Mutating a minibinder against an Acetobacteraceae lysozyme

The target is a lysozyme from Acetobacteraceae: MMSILVTSMTSSDLDQAVSLICSFEGFRSRPYADVTGTPTVGYGSTYWHGQRVTLTSPESVNEGEAREAVAEEAQRVMTALKSSVRASLAPNQWAALTSFAYNVGLSACLDSTLVRLVNEQQLDKAADQFLLWDKSKGQVIQGLLNRRKAERALFLGNANV

The starting minibinder has 70 residues: DELEEYREKMRKARASGDPELAEDLEYYFEEYQAAKRRLEAAGDSPAADPEEGDYYQYRDQYRALLRKLQ

Here is the predicted structure of the unmutated complex.
């Protein structure tokens, strides 16, 4: 009870989502290839100023701009989740879903067994579904697994252990 | 059907210049089909519950890859 109440009272759903996304994306001022080979900049942005990021872009991005870009995209993702998910969720649960959808893709998230279980009010089973999204190129990626564990913990109300 | 869709997406994955995307697509398609066959082989058994196995796990992963190849 106490941990869930403290988490729910301390941050908005968007603030929690942005913090979680940024914590796992890390900040890079110049373009790089992420673990899946995708050109990326800032806090995991694959688009910048409306253009797809390329590894040859000479521009350096500001950390504040990068965080604002995450917030804008996370807001769009969260708005779509709230319009499509048919369950009433707490702010930490919206944040966990938003971080997940930001990473795996909104359409993939909405079509997932995770969201189906959320809609069916089977939240404990839904939380376990995060852990299954831990692979790239057919192999477990420890960074993805760590992120899924953090998203599951946030969803269950076990923030900050 | 699913096989025809898989073949189309595999062509796109190979044309993308990312051979590991094609490896992922093949892996998850095969695992998804294997899970489906296990459910079909279980027939009327209570153990044929797709919620209790890996059917949805592999279906979800496979479908997520298909969306990347739209």
């Amino acid at each position: 009870m106490m941990s869930i109440l403290v988490t729910s009272m301390t941050s908005s759903d968007l603030d929690q989502a942005v913090s979680l996304i940024c914590s796992f994306e890390g900040f890079r001022s110049r373009p790089y290839a992420d673990v899946t080979g995708t050109p990326t900049v800032g806090y995991g942005s694959t688009y910048w100023h409306g253009q797809r990021v390329t590894l040859t872009s000479p521009e350096s991005v500001n950390e504040g701009e990068a965080r604002e870009a995450v917030a804008e995209e996370a807001q769009r993702v969260m708005t779509a989740l709230k319009s499509s998910v048919r369950a009433s969720l707490a702010p930490n649960q919206w944040a966990a879903l938003t971080s997940f959808a930001y990473n795996v893709g909104l359409s993939a998230c909405l079509d997932s067994t995770l969201v189906r279980l959320v809609n069916e009010q089977q939240l404990d089973k839904a939380a376990d579904q995060f852990l299954l999204w831990d692979k790239s190129k057919g192999q477990v990626i420890q960074g993805l697994l760590n992120r899924r564990k953090a998203e599951r913990a946030l969803f269950l109300g076990n923030a900050n252990v | 059907d699913e096989l025809e869709e898989y073949r189309e997406k595999m062509r796109k994955a190979r044309a993308s210049g990312d051979p590991e995307l094609a490896e992922d697509l093949e892996y998850y398609f095969e695992e998804y089909q294997a899970a489906k066959r296990r459910l079909e082989a279980a027939g009327d058994s209570p153990a044929a519950d797709p919620e209790e196995g890996d059917y949805y796990q592999y279906r979800d992963q496979y479908r997520a890859l298909l969306r990347k190849l739209q």

All structures and binding outcomes here come from a prediction model, and none has been measured in an experiment.

The first mutant, Q57N+R59D+D60T, underperforms the starting sequence in silico. The mutations lie in binder helix 3, where they shorten an amide, reverse a positive charge and remove a carboxylate. Neither design is placed reliably on the target, so contacts cannot explain the difference. The starting design remains the parent sequence.

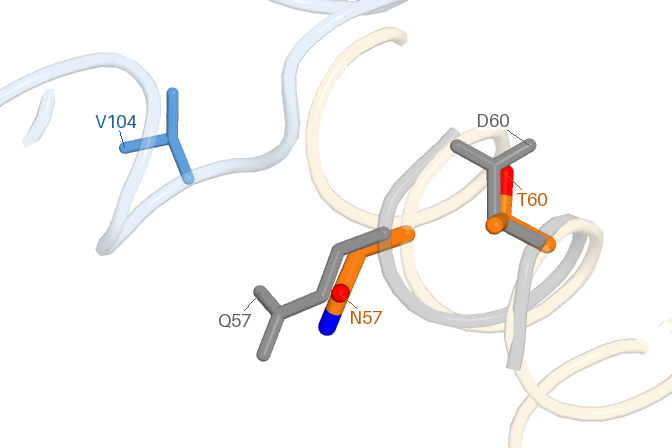
D60T and Q57N near target V104, with the old binder laid onto the new pose, old side chains in gray, new ones in orange and target residues in blue. Only one of the repeated predictions is pictured each time, with dashes for its possible hydrogen bonds; the discussion ignores those that don't recur across predictions.

With E20K+R63Y+A64L, predicted binding is reduced. Binder helix 2 takes a charge reversal, while helix 3 trades an arginine for an aromatic ring and an alanine for a bulkier leucine. There is still no dependable binding mode to interpret, and the mutations are dropped.

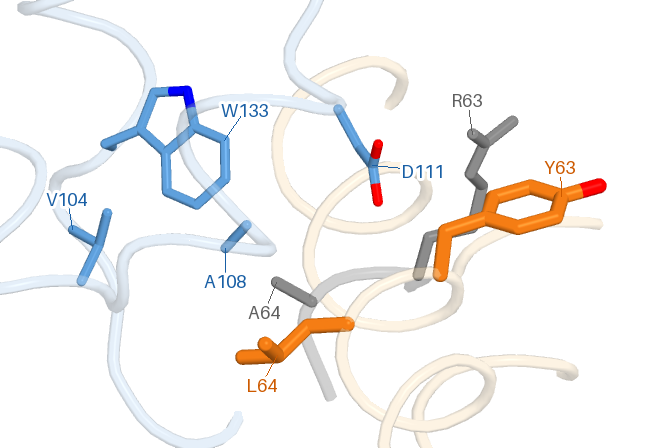
A64L and R63Y with target V104, A108, D111 and W133.

D24E+Y56E+R67H is expected to enhance affinity greatly, and the binder now settles into a defined position. In binder helix 2, E24 lies against target K137 and hydrogen bonds to its backbone. In helix 3, E56 touches target T113 and forms a salt bridge with target R116, while H67 rests on target S107 and A108 and hydrogen bonds to target D111.

Each change is chemically plausible: glutamate reaches farther than aspartate, an acid complements arginine, and a compact histidine can fit against a helix while offering a polar nitrogen. Because they arrive together, none can take the credit alone. This mutant becomes the parent sequence.

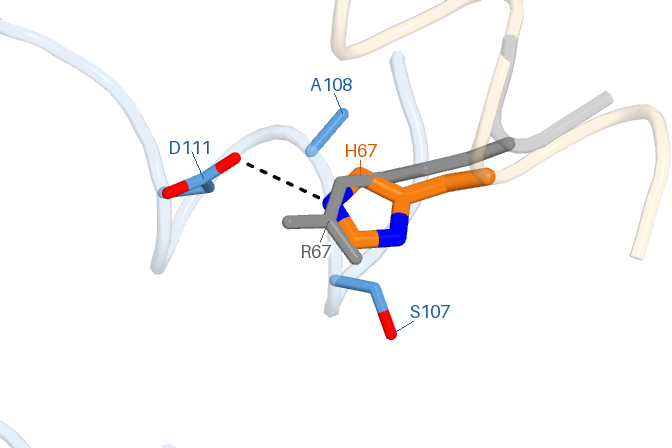
R67H with target S107, A108 and D111.

E24Y makes the modelled interaction much weaker. The parent's glutamate holds the backbone of K137 in a target loop, and with tyrosine the binder no longer has a reliable placement. A flexible carboxylate probably suits this spot because it can accept a backbone hydrogen bond beside a positive lysine, which a bulky neutral ring would do less well. E24 stays.

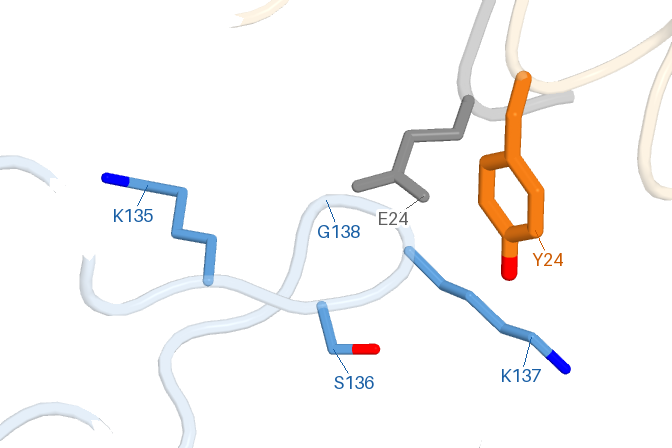
E24Y beside target K135, S136, K137 and G138.

The predicted effect of R63E is strongly negative. Binder R63, in helix 3, forms a salt bridge with target D111, and the mutant loses its defined binding mode. The likely cause is that an attractive charge pair is removed, perhaps with added repulsion between the acids. The parent keeps its arginine.

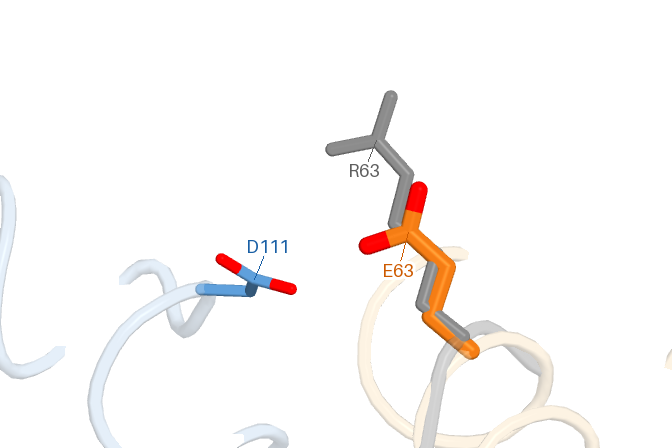
R63E with target D111.

H67I is expected to reduce affinity sharply. Isoleucine still sits against target S107 and A108, but it cannot make the histidine's hydrogen bond to target D111. This suggests that covering the helical surface is not enough, and that binder position 67 also needs a polar group. The mutation is discarded.

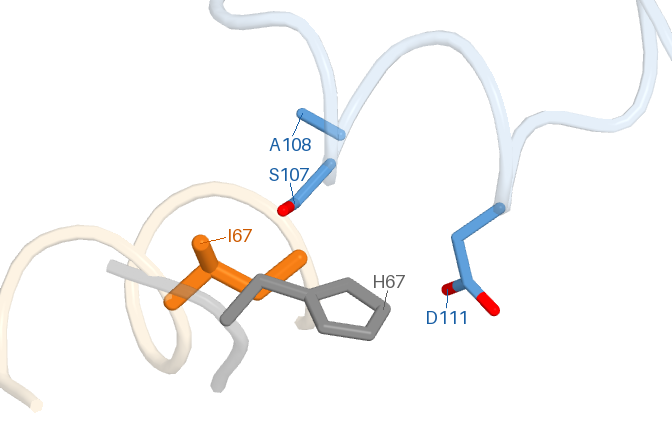
H67I against target S107, A108 and D111.

E24Q+Q57M+D60E underperforms badly in silico, and the arrangement of the complex becomes uncertain. In the parent, E24 engages target K137 and Q57 leans on target L132. Binder D60 nestles among target S112, T113 and W133, hydrogen bonding to both the backbone and the side chain of T113. An extra methylene could push its carboxylate out of that close fit, although the lost charge at 24 or the lost amide at 57 may matter too. None of the mutations is kept.

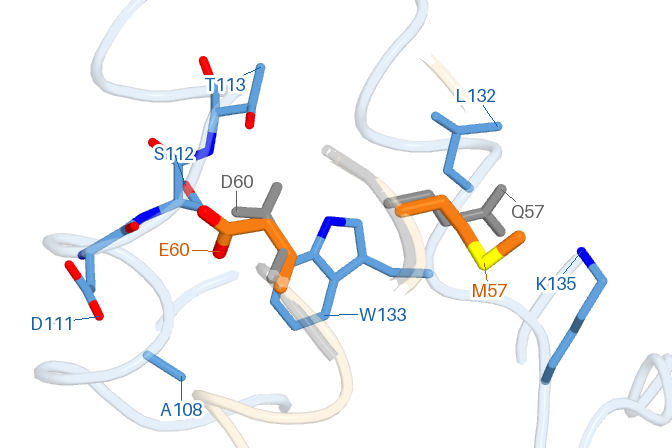
D60E and Q57M, with the mutant laid onto the parent's pose, near target S112, T113, L132 and W133.

For E20W+D60S+H67Y, predicted binding is greatly reduced. The parent's E20 touches target K137, its D60 bonds to target T113 and its H67 to target D111, whereas the mutant has no trustworthy placement. Serine may be a poor substitute for a carboxylate, and the large aromatic rings may fit badly, but these effects cannot be separated. The parent sequence is retained.

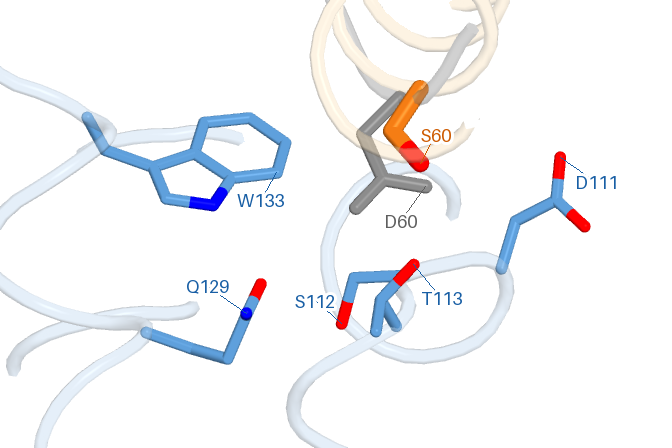
D60S, with the mutant laid onto the parent's pose, among target D111, S112, T113, Q129 and W133.

H67K has a large negative effect on predicted binding. Histidine's contacts with target S107, A108 and D111 give way to an unresolved binding mode. Lysine might seem a natural partner for an aspartate, yet a positive charge does not appear to be sufficient. Taken with the isoleucine result, this suggests that the site prefers a compact ring that packs and positions a hydrogen bond at once. H67 stays.

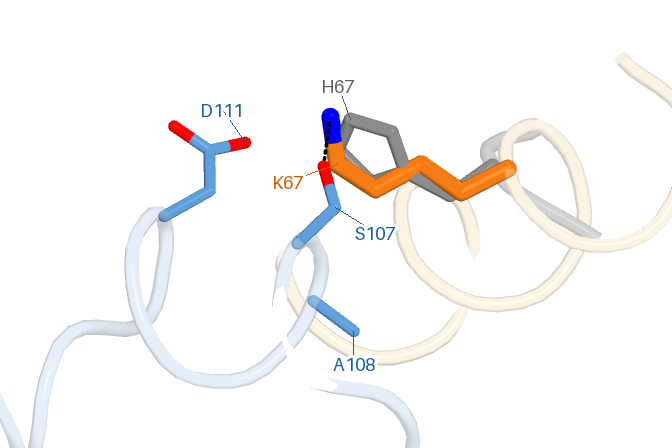
H67K with target S107, A108 and D111.

The modelled interaction gets far weaker with A15R+D54I+H67K. Binder A15, in helix 1, and D54, in helix 3, have no consistent contact with the target in the parent, and the mutant cannot be placed with confidence. H67K alone already causes a large loss, so removing the histidine could account for the result, which says little about the other mutations. All are dropped.

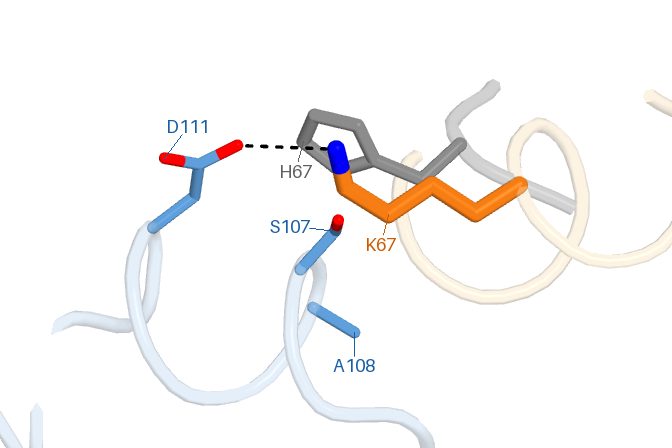
H67K in the triple mutant, shown with target S107, A108 and D111.

E24D+D60E+A64L is expected to reduce affinity substantially, and no clear binding mode survives. Both acid swaps preserve charge but alter reach, at binder residues that hydrogen bond to the target backbone at K137 and T113. Binder A64 lies against target W133, where leucine could be crowded. Side-chain size therefore seems to matter, though the responsible position is unknown. The parent sequence stands.

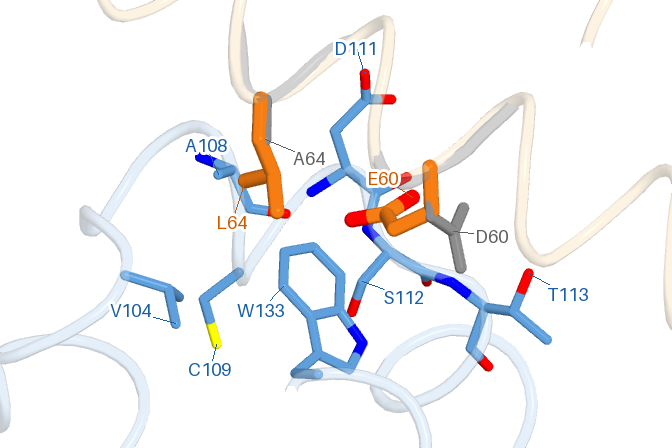
D60E and A64L, with the mutant laid onto the parent's pose, near target A108, S112, T113 and W133.

With E30M+D49E, predicted binding is improved. Neither binder position, 30 in helix 2 or 49 in helix 3, makes a persistent target contact before or after. Elsewhere, binder E24 now touches and hydrogen bonds to target S136, and binder Y28 comes against target K137. The effect may be indirect, through a small adjustment in how helix 2 meets this loop, but the contacts do not reveal which mutation causes it. Both enter the parent sequence.

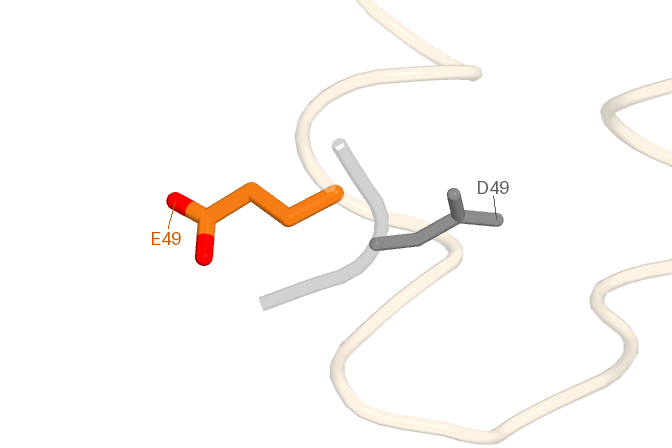
D49E, with no target residue near enough to be drawn.

Y27R underperforms the new parent by a wide margin in silico. The tyrosine, in binder helix 2, lies across target K137 and G138, whereas arginine only grazes K137. Binder E23 also loses its salt bridge to that lysine, and binder E24 loses its hold on target S136. Binder R59 gains a salt bridge and a backbone hydrogen bond with target D111, which does not compensate. The ring probably gives the loop a broad surface to rest on, while arginine brings positive charge next to a lysine. Y27 is kept.

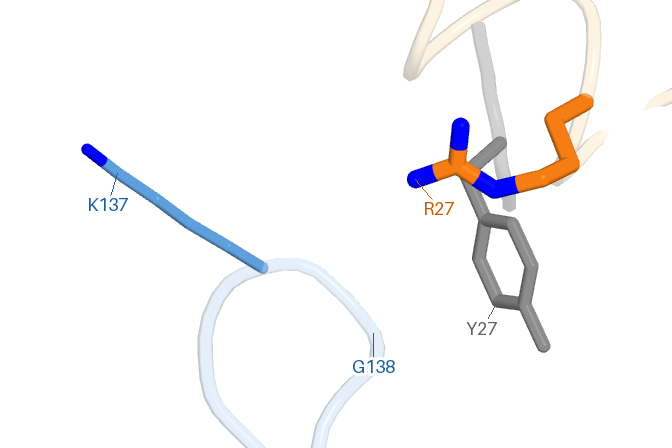
Y27R with target K137 and G138.

Q57N makes the modelled interaction stronger. Both amides sit against target L132 from binder helix 3, so the contacts do not explain the gain; the shorter side chain may simply fit with less strain. The same mutation was part of the first mutant, but on a different parent and alongside R59D+D60T, which shows how a combination can hide a useful change. N57 is carried forward.

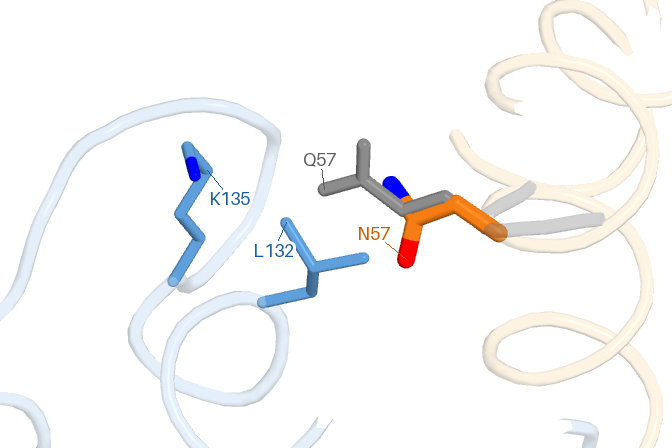
Q57N near target L132 and K135.

For N57H+R63N, the predicted effect is strongly negative. Binder H57 still touches target L132, but N63 has no lasting target contact, so the salt bridge to target D111 is gone. Binder Y28 also loses a hydrogen bond to the backbone of target G138. Together with R63E, this points to the arginine's charge and reach as important, although H57 may contribute to the loss. Neither mutation is adopted.

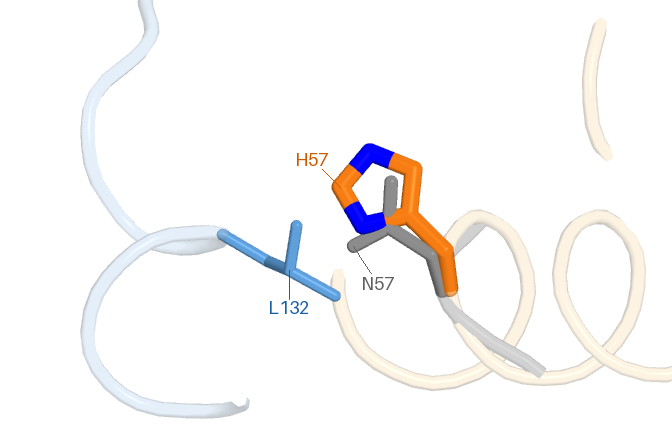
N57H beside target L132.

E23Q is expected to reduce affinity. The glutamate in binder helix 2 forms a salt bridge with target K137, while the similarly sized but neutral glutamine makes no stable contact. Binder E20 comes against K137, but binder Y28 no longer packs there and E24 loses its contacts with target S136. The charge at 23 probably helps hold the loop in place for neighbouring binder residues. The parent keeps E23.

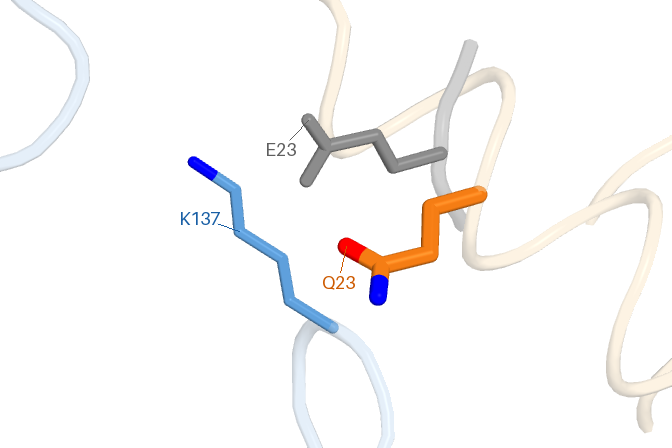
E23Q with target K137.

With D60N, predicted binding is severely reduced. The parent's aspartate fits among target S112, T113 and W133, and with asparagine the binder's position becomes uncertain. The shape is nearly the same, but the charge disappears and an accepting oxygen becomes a donating amide group. The backbone and hydroxyl of target T113 probably call for a carboxylate at just this distance, consistent with the mutants containing D60E or D60S. D60 stays.

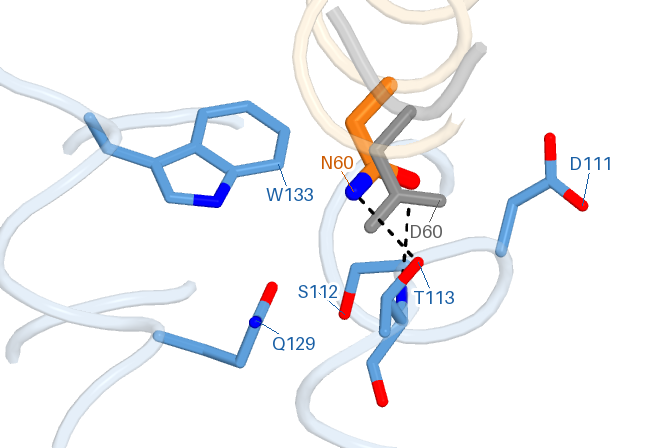
D60N among target D111, S112, T113, Q129 and W133.

The best design overall carries D24E+E30M+D49E+Y56E+Q57N+R67H. It far outperforms the start in silico and has a confidently predicted interface.

Its sequence is: DELEEYREKMRKARASGDPELAEELEYYFMEYQAAKRRLEAAGDSPAAEPEEGDYENYRDQYRALLHKLQ

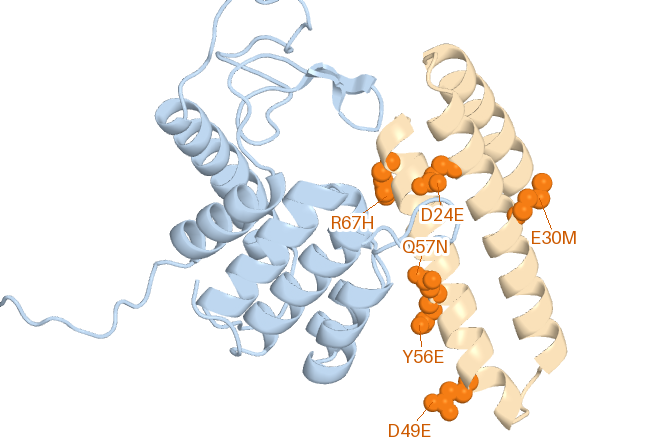
The whole final complex, with the target in pale blue, the binder in pale orange and side chains that differ from the start as orange spheres.

The predictions favor a binder that meets this target with helices 2 and 3. On helix 2, they favor acids and aromatic rings around the target loop from S136 to G138. Binder E20 and E23 form salt bridges with target K137, E24 hydrogen bonds to target S136 and the K137 backbone, and Y27 and Y28 lie against the loop, with Y28 bonding to the backbone of target G138. Single mutations support the choices at 23, 24 and 27.

On helix 3, the predictions favor a short carboxylate at 60 for target T113, arginine at 63 for target D111, and histidine at 67 for target S107, A108 and D111. Asparagine is preferred to glutamine at 57, against target L132. Binder E56 pairs with target R116, and binder Q61 and A64 touch target W133, though these were not tested individually. M30 and E49 help as a pair without steady target contact.

The changes to avoid, according to the predictions, are neutralizing the acids at binder positions 23 and 60, removing the positive charge at 63, placing tyrosine at 24 or arginine at 27, and replacing H67 with a purely hydrophobic or a long, flexible basic side chain. Even substitutions that preserve shape can lower predicted affinity when they alter charge or hydrogen bonding.